Side-chain swaps in a minibinder against a Mucilaginibacter DNA polymerase subunit beta

A tyrosine stood out on one helix of the target, DNA polymerase subunit beta from Mucilaginibacter, with leucines beside it and a short strand nearby.

Target sequence, possibly a single domain: MLQDSPIFQSQEFINLCEVHKIKELYAFGSLAKGTATDDSDVDLIVELYETDPVFKGKLLLSLYSKLESYFKKKVDLLTFDSIKNPILEEYIGTSKQIVYARELQES

Starting 88-residue minibinder: MKKREEIAEKFFKLLEKIKKKYKTRFFKWLFEFFYYVFEHPPDDEFMEEVLEEMEEVVENTKGKRKKMFKEIYLVLLKRFELYRKEKQ

Computed backbone of the complex, before any changes:
Amino acid sequence: MLQDSPIFQSQEFINLCEVHKIKELYAFGSLAKGTATDDSDVDLIVELYETDPVFKGKLLLSLYSKLESYFKKKVDLLTFDSIKNPILEEYIGTSKQIVYARELQES
Amino acid sequence: MKKREEIAEKFFKLLEKIKKKYKTRFFKWLFEFFYYVFEHPPDDEFMEEVLEEMEEVVENTKGKRKKMFKEIYLVLLKRFELYRKEKQ
């Protein structure tokens, strides 16, 4: 399971997700398919608890910045509500793996 | 009322040009965020925090994506500067 990888189990990563009030974070693309190399981008899709557009947008900007710093790689960050393309939606749906879920932290 | 709306529309068009130029599907939330902020300008502290985050993003990004973020940052700078002057 990708979420059991050390980079997703670190306290730094978990704290990053908690600070940004992430409900769920998924990897997709090469990382989720097991074909990623050291040169691969980190493809992520996120759901936040925050729904207000102003606060949500500021959280997403901060999150993007911190994720690139954490992974030291180019990050492609999406939200579920920004995916209106059926081809992209299917691609993500067939490859995505959960890497953080707030509810799983409580067990 | 009328002048403020015309200014906001001008900056929406600048962001739209950047969005089309760079054809980014991964940053749709970012452009939607800025469209919303231009229509509903927040307080000065919030705007400064957004500019600071964008400065960090520009600094840490490379290549074509860096050019895109620089262009967006300049649009934000001008929009917020004008908004602050309107409040004086």

All structures and binding outcomes here were predictions, with no experimental measurements behind them.

At the start, that tyrosine, target Y64, met binder F27, W29, V57 and F69. Binder F33 and F46 lay farther along the target helix, at V54 and K58, while binder R65 paired with target E68 and D76. Each candidate was built from and compared with the best design so far, called the template. Swaps always refer to the binder.

1. Y36A, H40K and E53I together gave a better predicted binder. On binder helix 3, isoleucine kept glutamate's contacts with target L61 and S62, plausibly suiting the leucine better than a charge had. A36 gave up most of tyrosine's packing on target P53 and V54, position 40 had no steady contact either way, and binder V50 gained target K58. No swap could be credited alone, and all three entered the template.

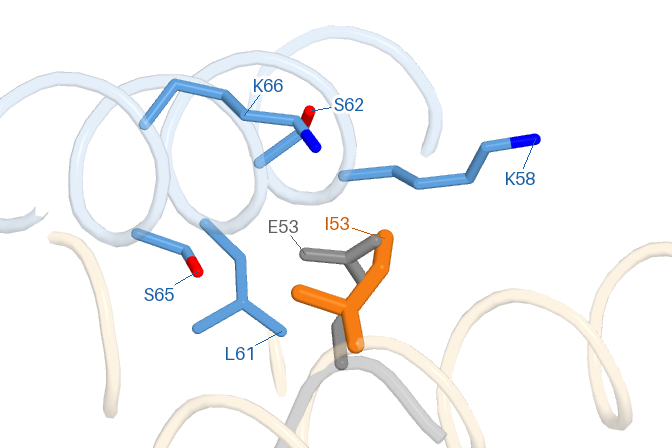
E53I near target L61 and S62, with the old side chain gray, the new one orange and target residues blue. Here and below, any dashes link polar atoms that lie close in one sampled model; the text goes by what most predictions agree on, which may be fewer bonds.

2. With K28L, A36P and E49D, predicted affinity decreased. L28 still touched target S82 and removed a like charge near target K84, P36 met target V54, and D49 kept the salt bridge to target K58. The contacts offered no clear cause, although proline may have strained binder helix 2.

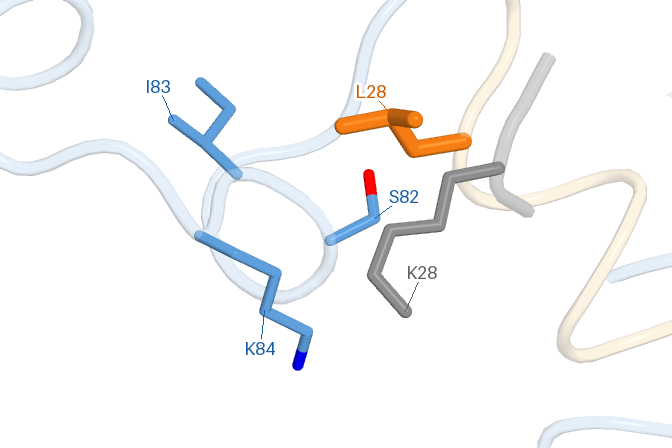
K28L beside target S82, I83 and K84.

3. E49S left predicted affinity about the same. A hydrogen bond replaced the salt bridge to target K58, suggesting that a neutral polar partner was enough for this lysine. The template kept E49.

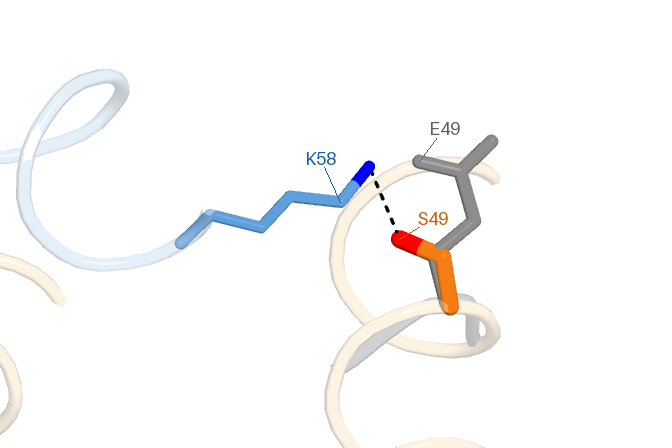
E49S next to target K58.

4. The candidate with F46Y, V57T and F69Y scored below the template. F46 had covered target V54, F55 and K58, whereas Y46 held only V54. Positions 57 and 69 both loosened from target Y64, and binder F26 left target D76 and L78. Each swap added a hydroxyl to a nonpolar contact, a possible cost that could not be assigned to any one site.

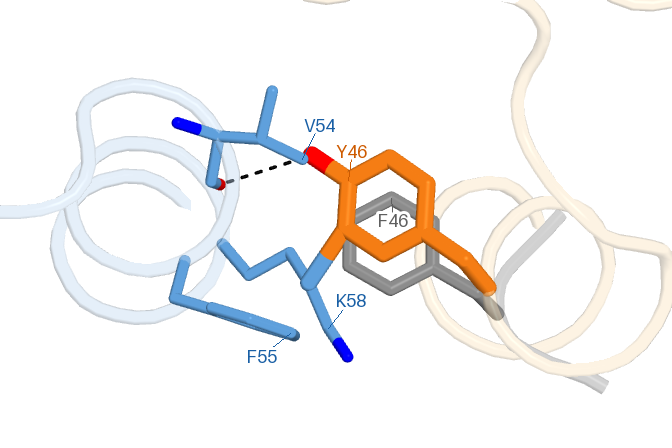
F46Y with target V54, F55 and K58.

5. F69A produced a poorer predicted binder. The phenylalanine on binder helix 4 had rested against target Y64, which alanine did not reach. Binder T61 met the tyrosine instead, but apparently could not replace the ring. Binder F26 and W29 also lost target L78 and T79, respectively.

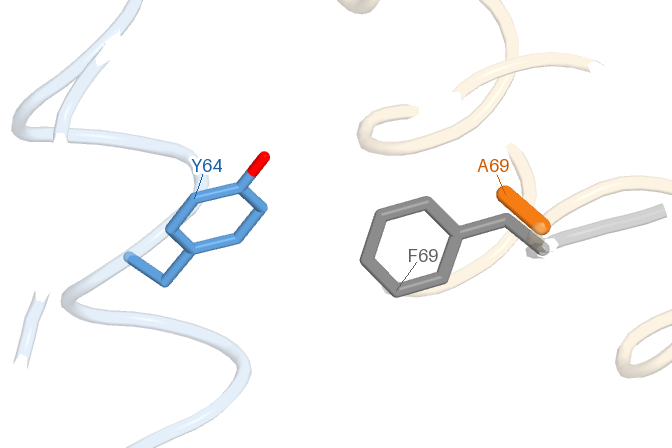
F69A beside target Y64.

6. W29M was expected to reduce affinity. From binder helix 2, tryptophan had spanned target L60, L61, Y64, L77 and T79 and hydrogen-bonded to the L77 backbone. Methionine retained only L60. Binder F26 and L30 took up some of the vacated surface, but probably could not make up for the broad ring and its hydrogen bond.

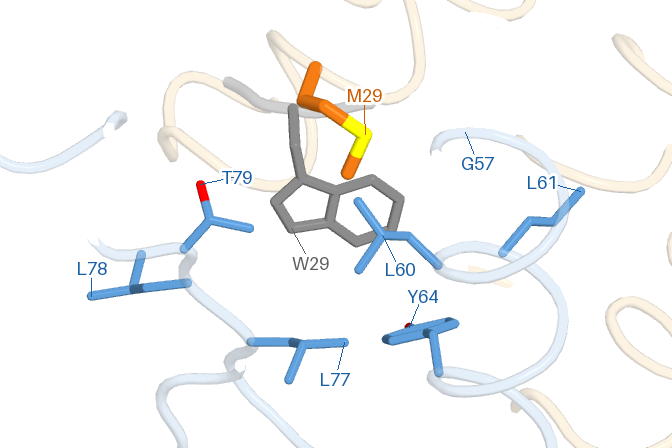
W29M among target L60, L61, Y64, L77 and T79.

7. Combining F27L, F33R and I53W sharply decreased predicted affinity. The old residues had touched target Y64 (from F27), V54, G57 and K58 (from F33), and L61 and S62 (from I53). The candidate could not be placed reliably, so repulsion between binder R33 and target K58, or crowding by the tryptophan, remained conjecture.

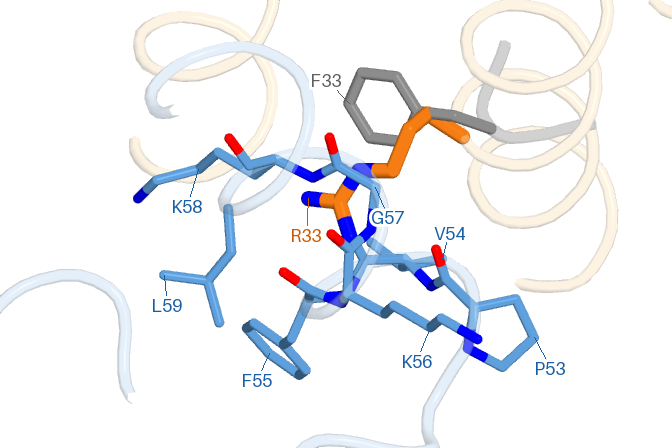
F33R laid onto the earlier design's pose, near target V54, G57 and K58.

8. The L30W, I53L and V57L candidate was predicted to bind worse. W30 reached target L61 and Y64, L53 kept isoleucine's partners, and L57 added target S65. However, binder F26 lost target D76 and L78, and binder W29 lost its packing against target L77. Extra bulk over the target helix may have eased the binder off the strand.

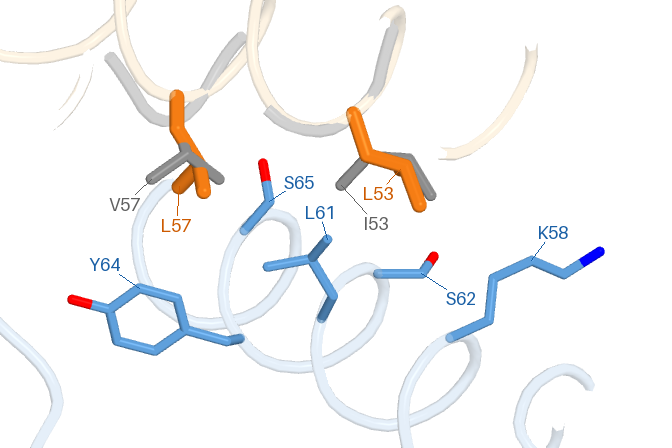
I53L and V57L along target L61, S62, Y64 and S65.

9. K28E, W29S and E56L yielded a poorer predicted binder. Serine hydrogen-bonded to target S82, but lacked tryptophan's packing and its bond to the target L77 backbone. E28 only grazed target S82, and L56 stayed marginal at target S65. A new salt bridge from binder R25 to target D76 apparently did not offset the losses.

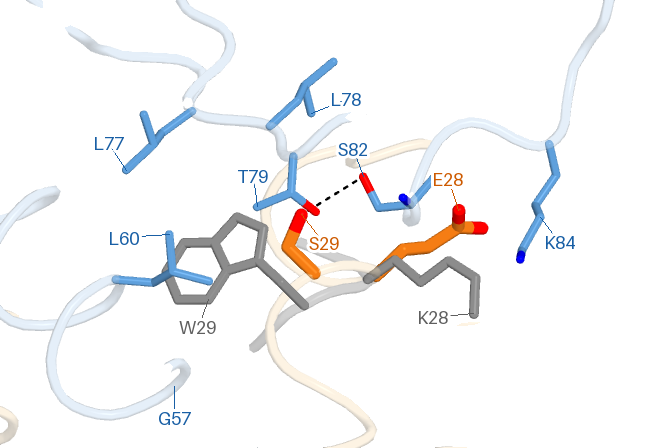
W29S and K28E with target L60, L77, S82 and K84.

10. E56R scored about level with the template. Glutamate had only brushed target S65 and K66, and arginine only brushed S65. Such a peripheral position seemed to tolerate either charge. The swap was not kept.

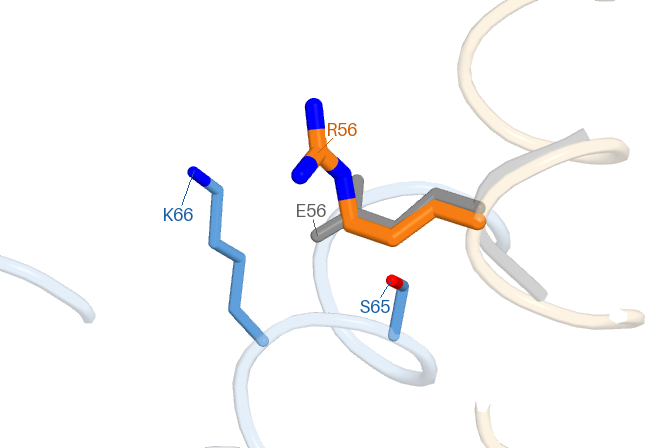
E56R near target S65 and K66.

11. After F27W, L30Y and F34W, predicted affinity fell. W27 kept the contact with target Y64, Y30 pressed closer to target L61, and position 34 still hardly reached that leucine. Binder W29 stopped packing against target Y64 and L77, suggesting that its enlarged neighbours had displaced it.

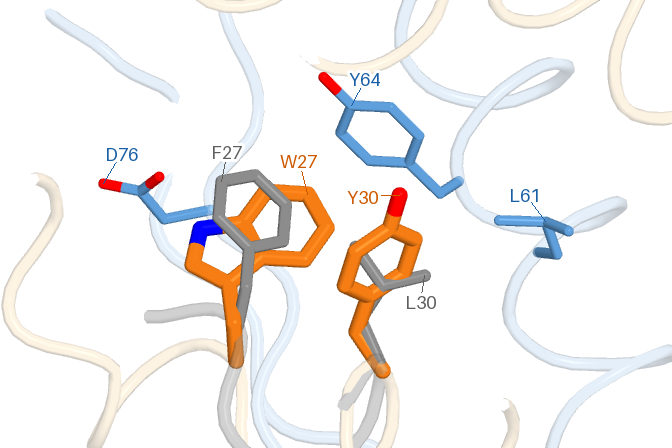
F27W and L30Y around target L61, Y64 and D76.

12. F26I, W29T and E49N made little difference to predicted affinity. Threonine kept the hydrogen bond to the target L77 backbone and lay against L77 and L78. I26 moved from the target strand to Y64, and N49 hydrogen-bonded to target K58. Binder L30 reached target L60, and binder R25 paired with target D76. Tryptophan thus appeared replaceable when the backbone bond survived and neighbours filled in. The template was unchanged.

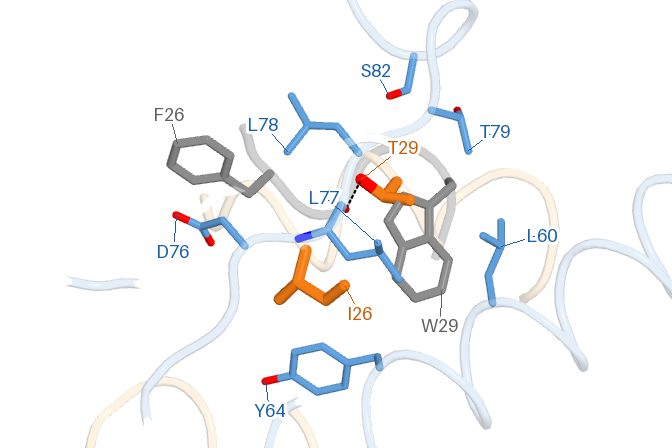
W29T and F26I with target Y64, D76, L77 and L78.

13. F26L, I53K and V57Q made a far poorer predicted binder. L26 preserved the contacts with target D76 and L78. K53 still touched target L61 but brought a positive charge near target K66, while Q57 stayed on target Y64 and hydrogen-bonded to target E68. Repulsion and polar groups on a nonpolar face were plausible causes, though neither was isolated.

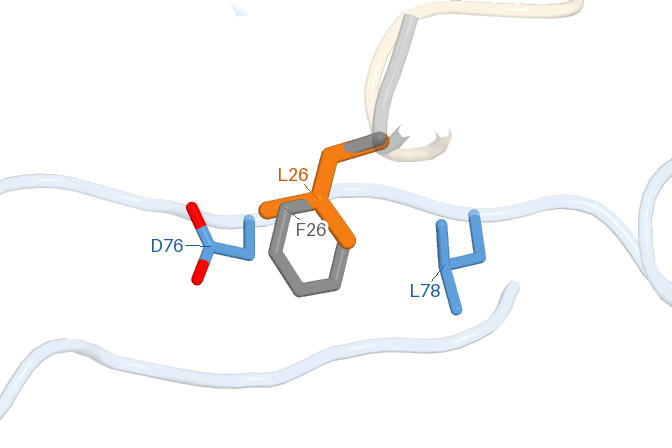
F26L beside target D76 and L78.

14. N60Q increased predicted affinity. Asparagine had made no lasting contact from binder helix 3, whereas glutamine, one methylene longer, hydrogen-bonded to the backbone of target S65. The added reach probably explained the gain, even though binder W29 lost target T79. Q60 joined the template.

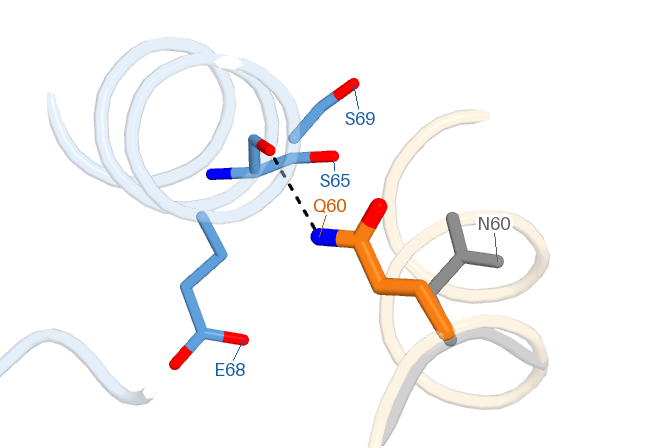
N60Q near target S65, E68 and S69.

15. With E16D, M54R and V57L, the candidate scored far below the template. M54 had rested on target L61 and V57 on target Y64 and S65, while E16 had no steady contact. No dependable complex emerged to explain the result, though arginine against the leucine was a reasonable suspect.

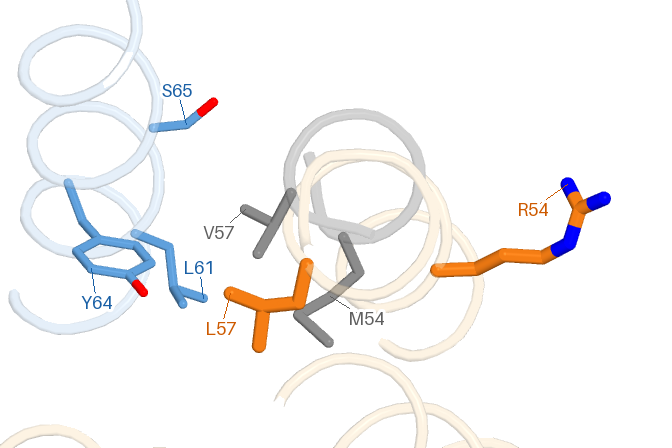
V57L and M54R with target L61, Y64 and S65.

16. F46A was predicted to bind much worse. Alanine lost all of the ring's contacts with target V54, F55 and K58. Farther along helix 3, binder V57 and Q60 both let go of target S65, suggesting that F46 helped seat the whole helix.

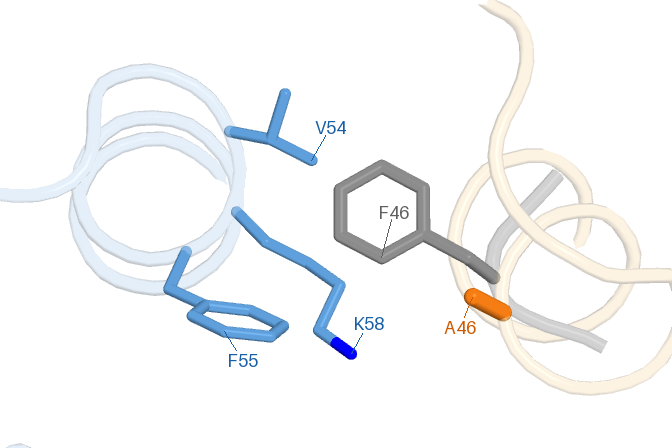
F46A facing target V54, F55 and K58.

17. K28Q left predicted binding essentially unchanged. Glutamine kept the contact with target S82 and removed the like charge near target K84, so that repulsion probably cost little. The template retained K28.

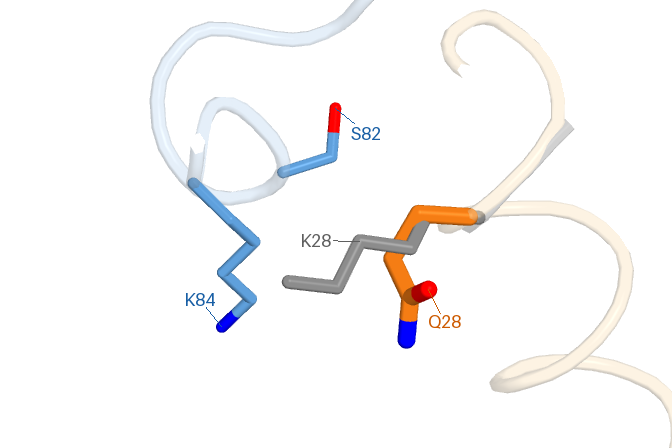
K28Q beside target S82 and K84.

The best design was candidate 14, carrying Y36A, H40K, E53I and N60Q. It was a far better predicted binder than the start, with a confidently modelled interface.

Final sequence: MKKREEIAEKFFKLLEKIKKKYKTRFFKWLFEFFYAVFEKPPDDEFMEEVLEIMEEVVEQTKGKRKKMFKEIYLVLLKRFELYRKEKQ

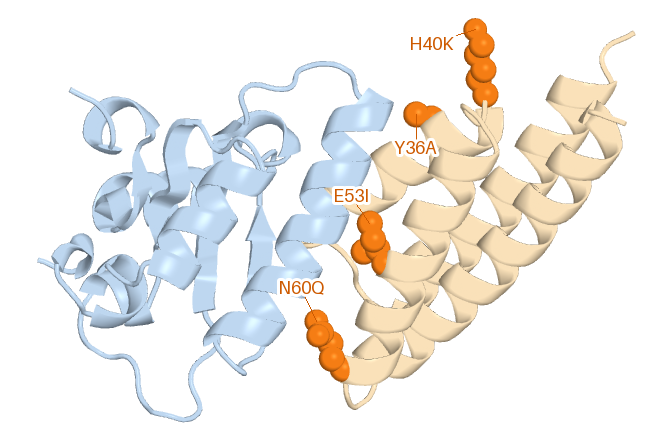
The whole final complex, with the target pale blue, the binder pale orange and side chains that differ from the start as orange spheres.

The predictions favored a nonpolar binder face along the target helix. Single swaps supported phenylalanine at binder 46, over target V54, F55 and K58, and at binder 69, against target Y64. They also supported binder W29, bridging helix and strand, although a threonine that kept the bond to the target L77 backbone served about as well alongside other swaps. Evidence for keeping binder F33, I53, M54 and V57 nonpolar and near their present size came only from combined swaps.

At the rim, the predictions favored glutamine at binder 60, reaching the target S65 backbone. They accepted a charged or neutral polar residue at binder 28 and 49, and either charge at 56. Binder R65 kept its salt bridges to target E68 and D76 but was never varied. The changes to avoid were trimming the rings at binder 46 and 69 and, less certainly, adding charge or hydroxyls to the nonpolar face, crowding W29 with larger aromatics, or putting proline in helix 2.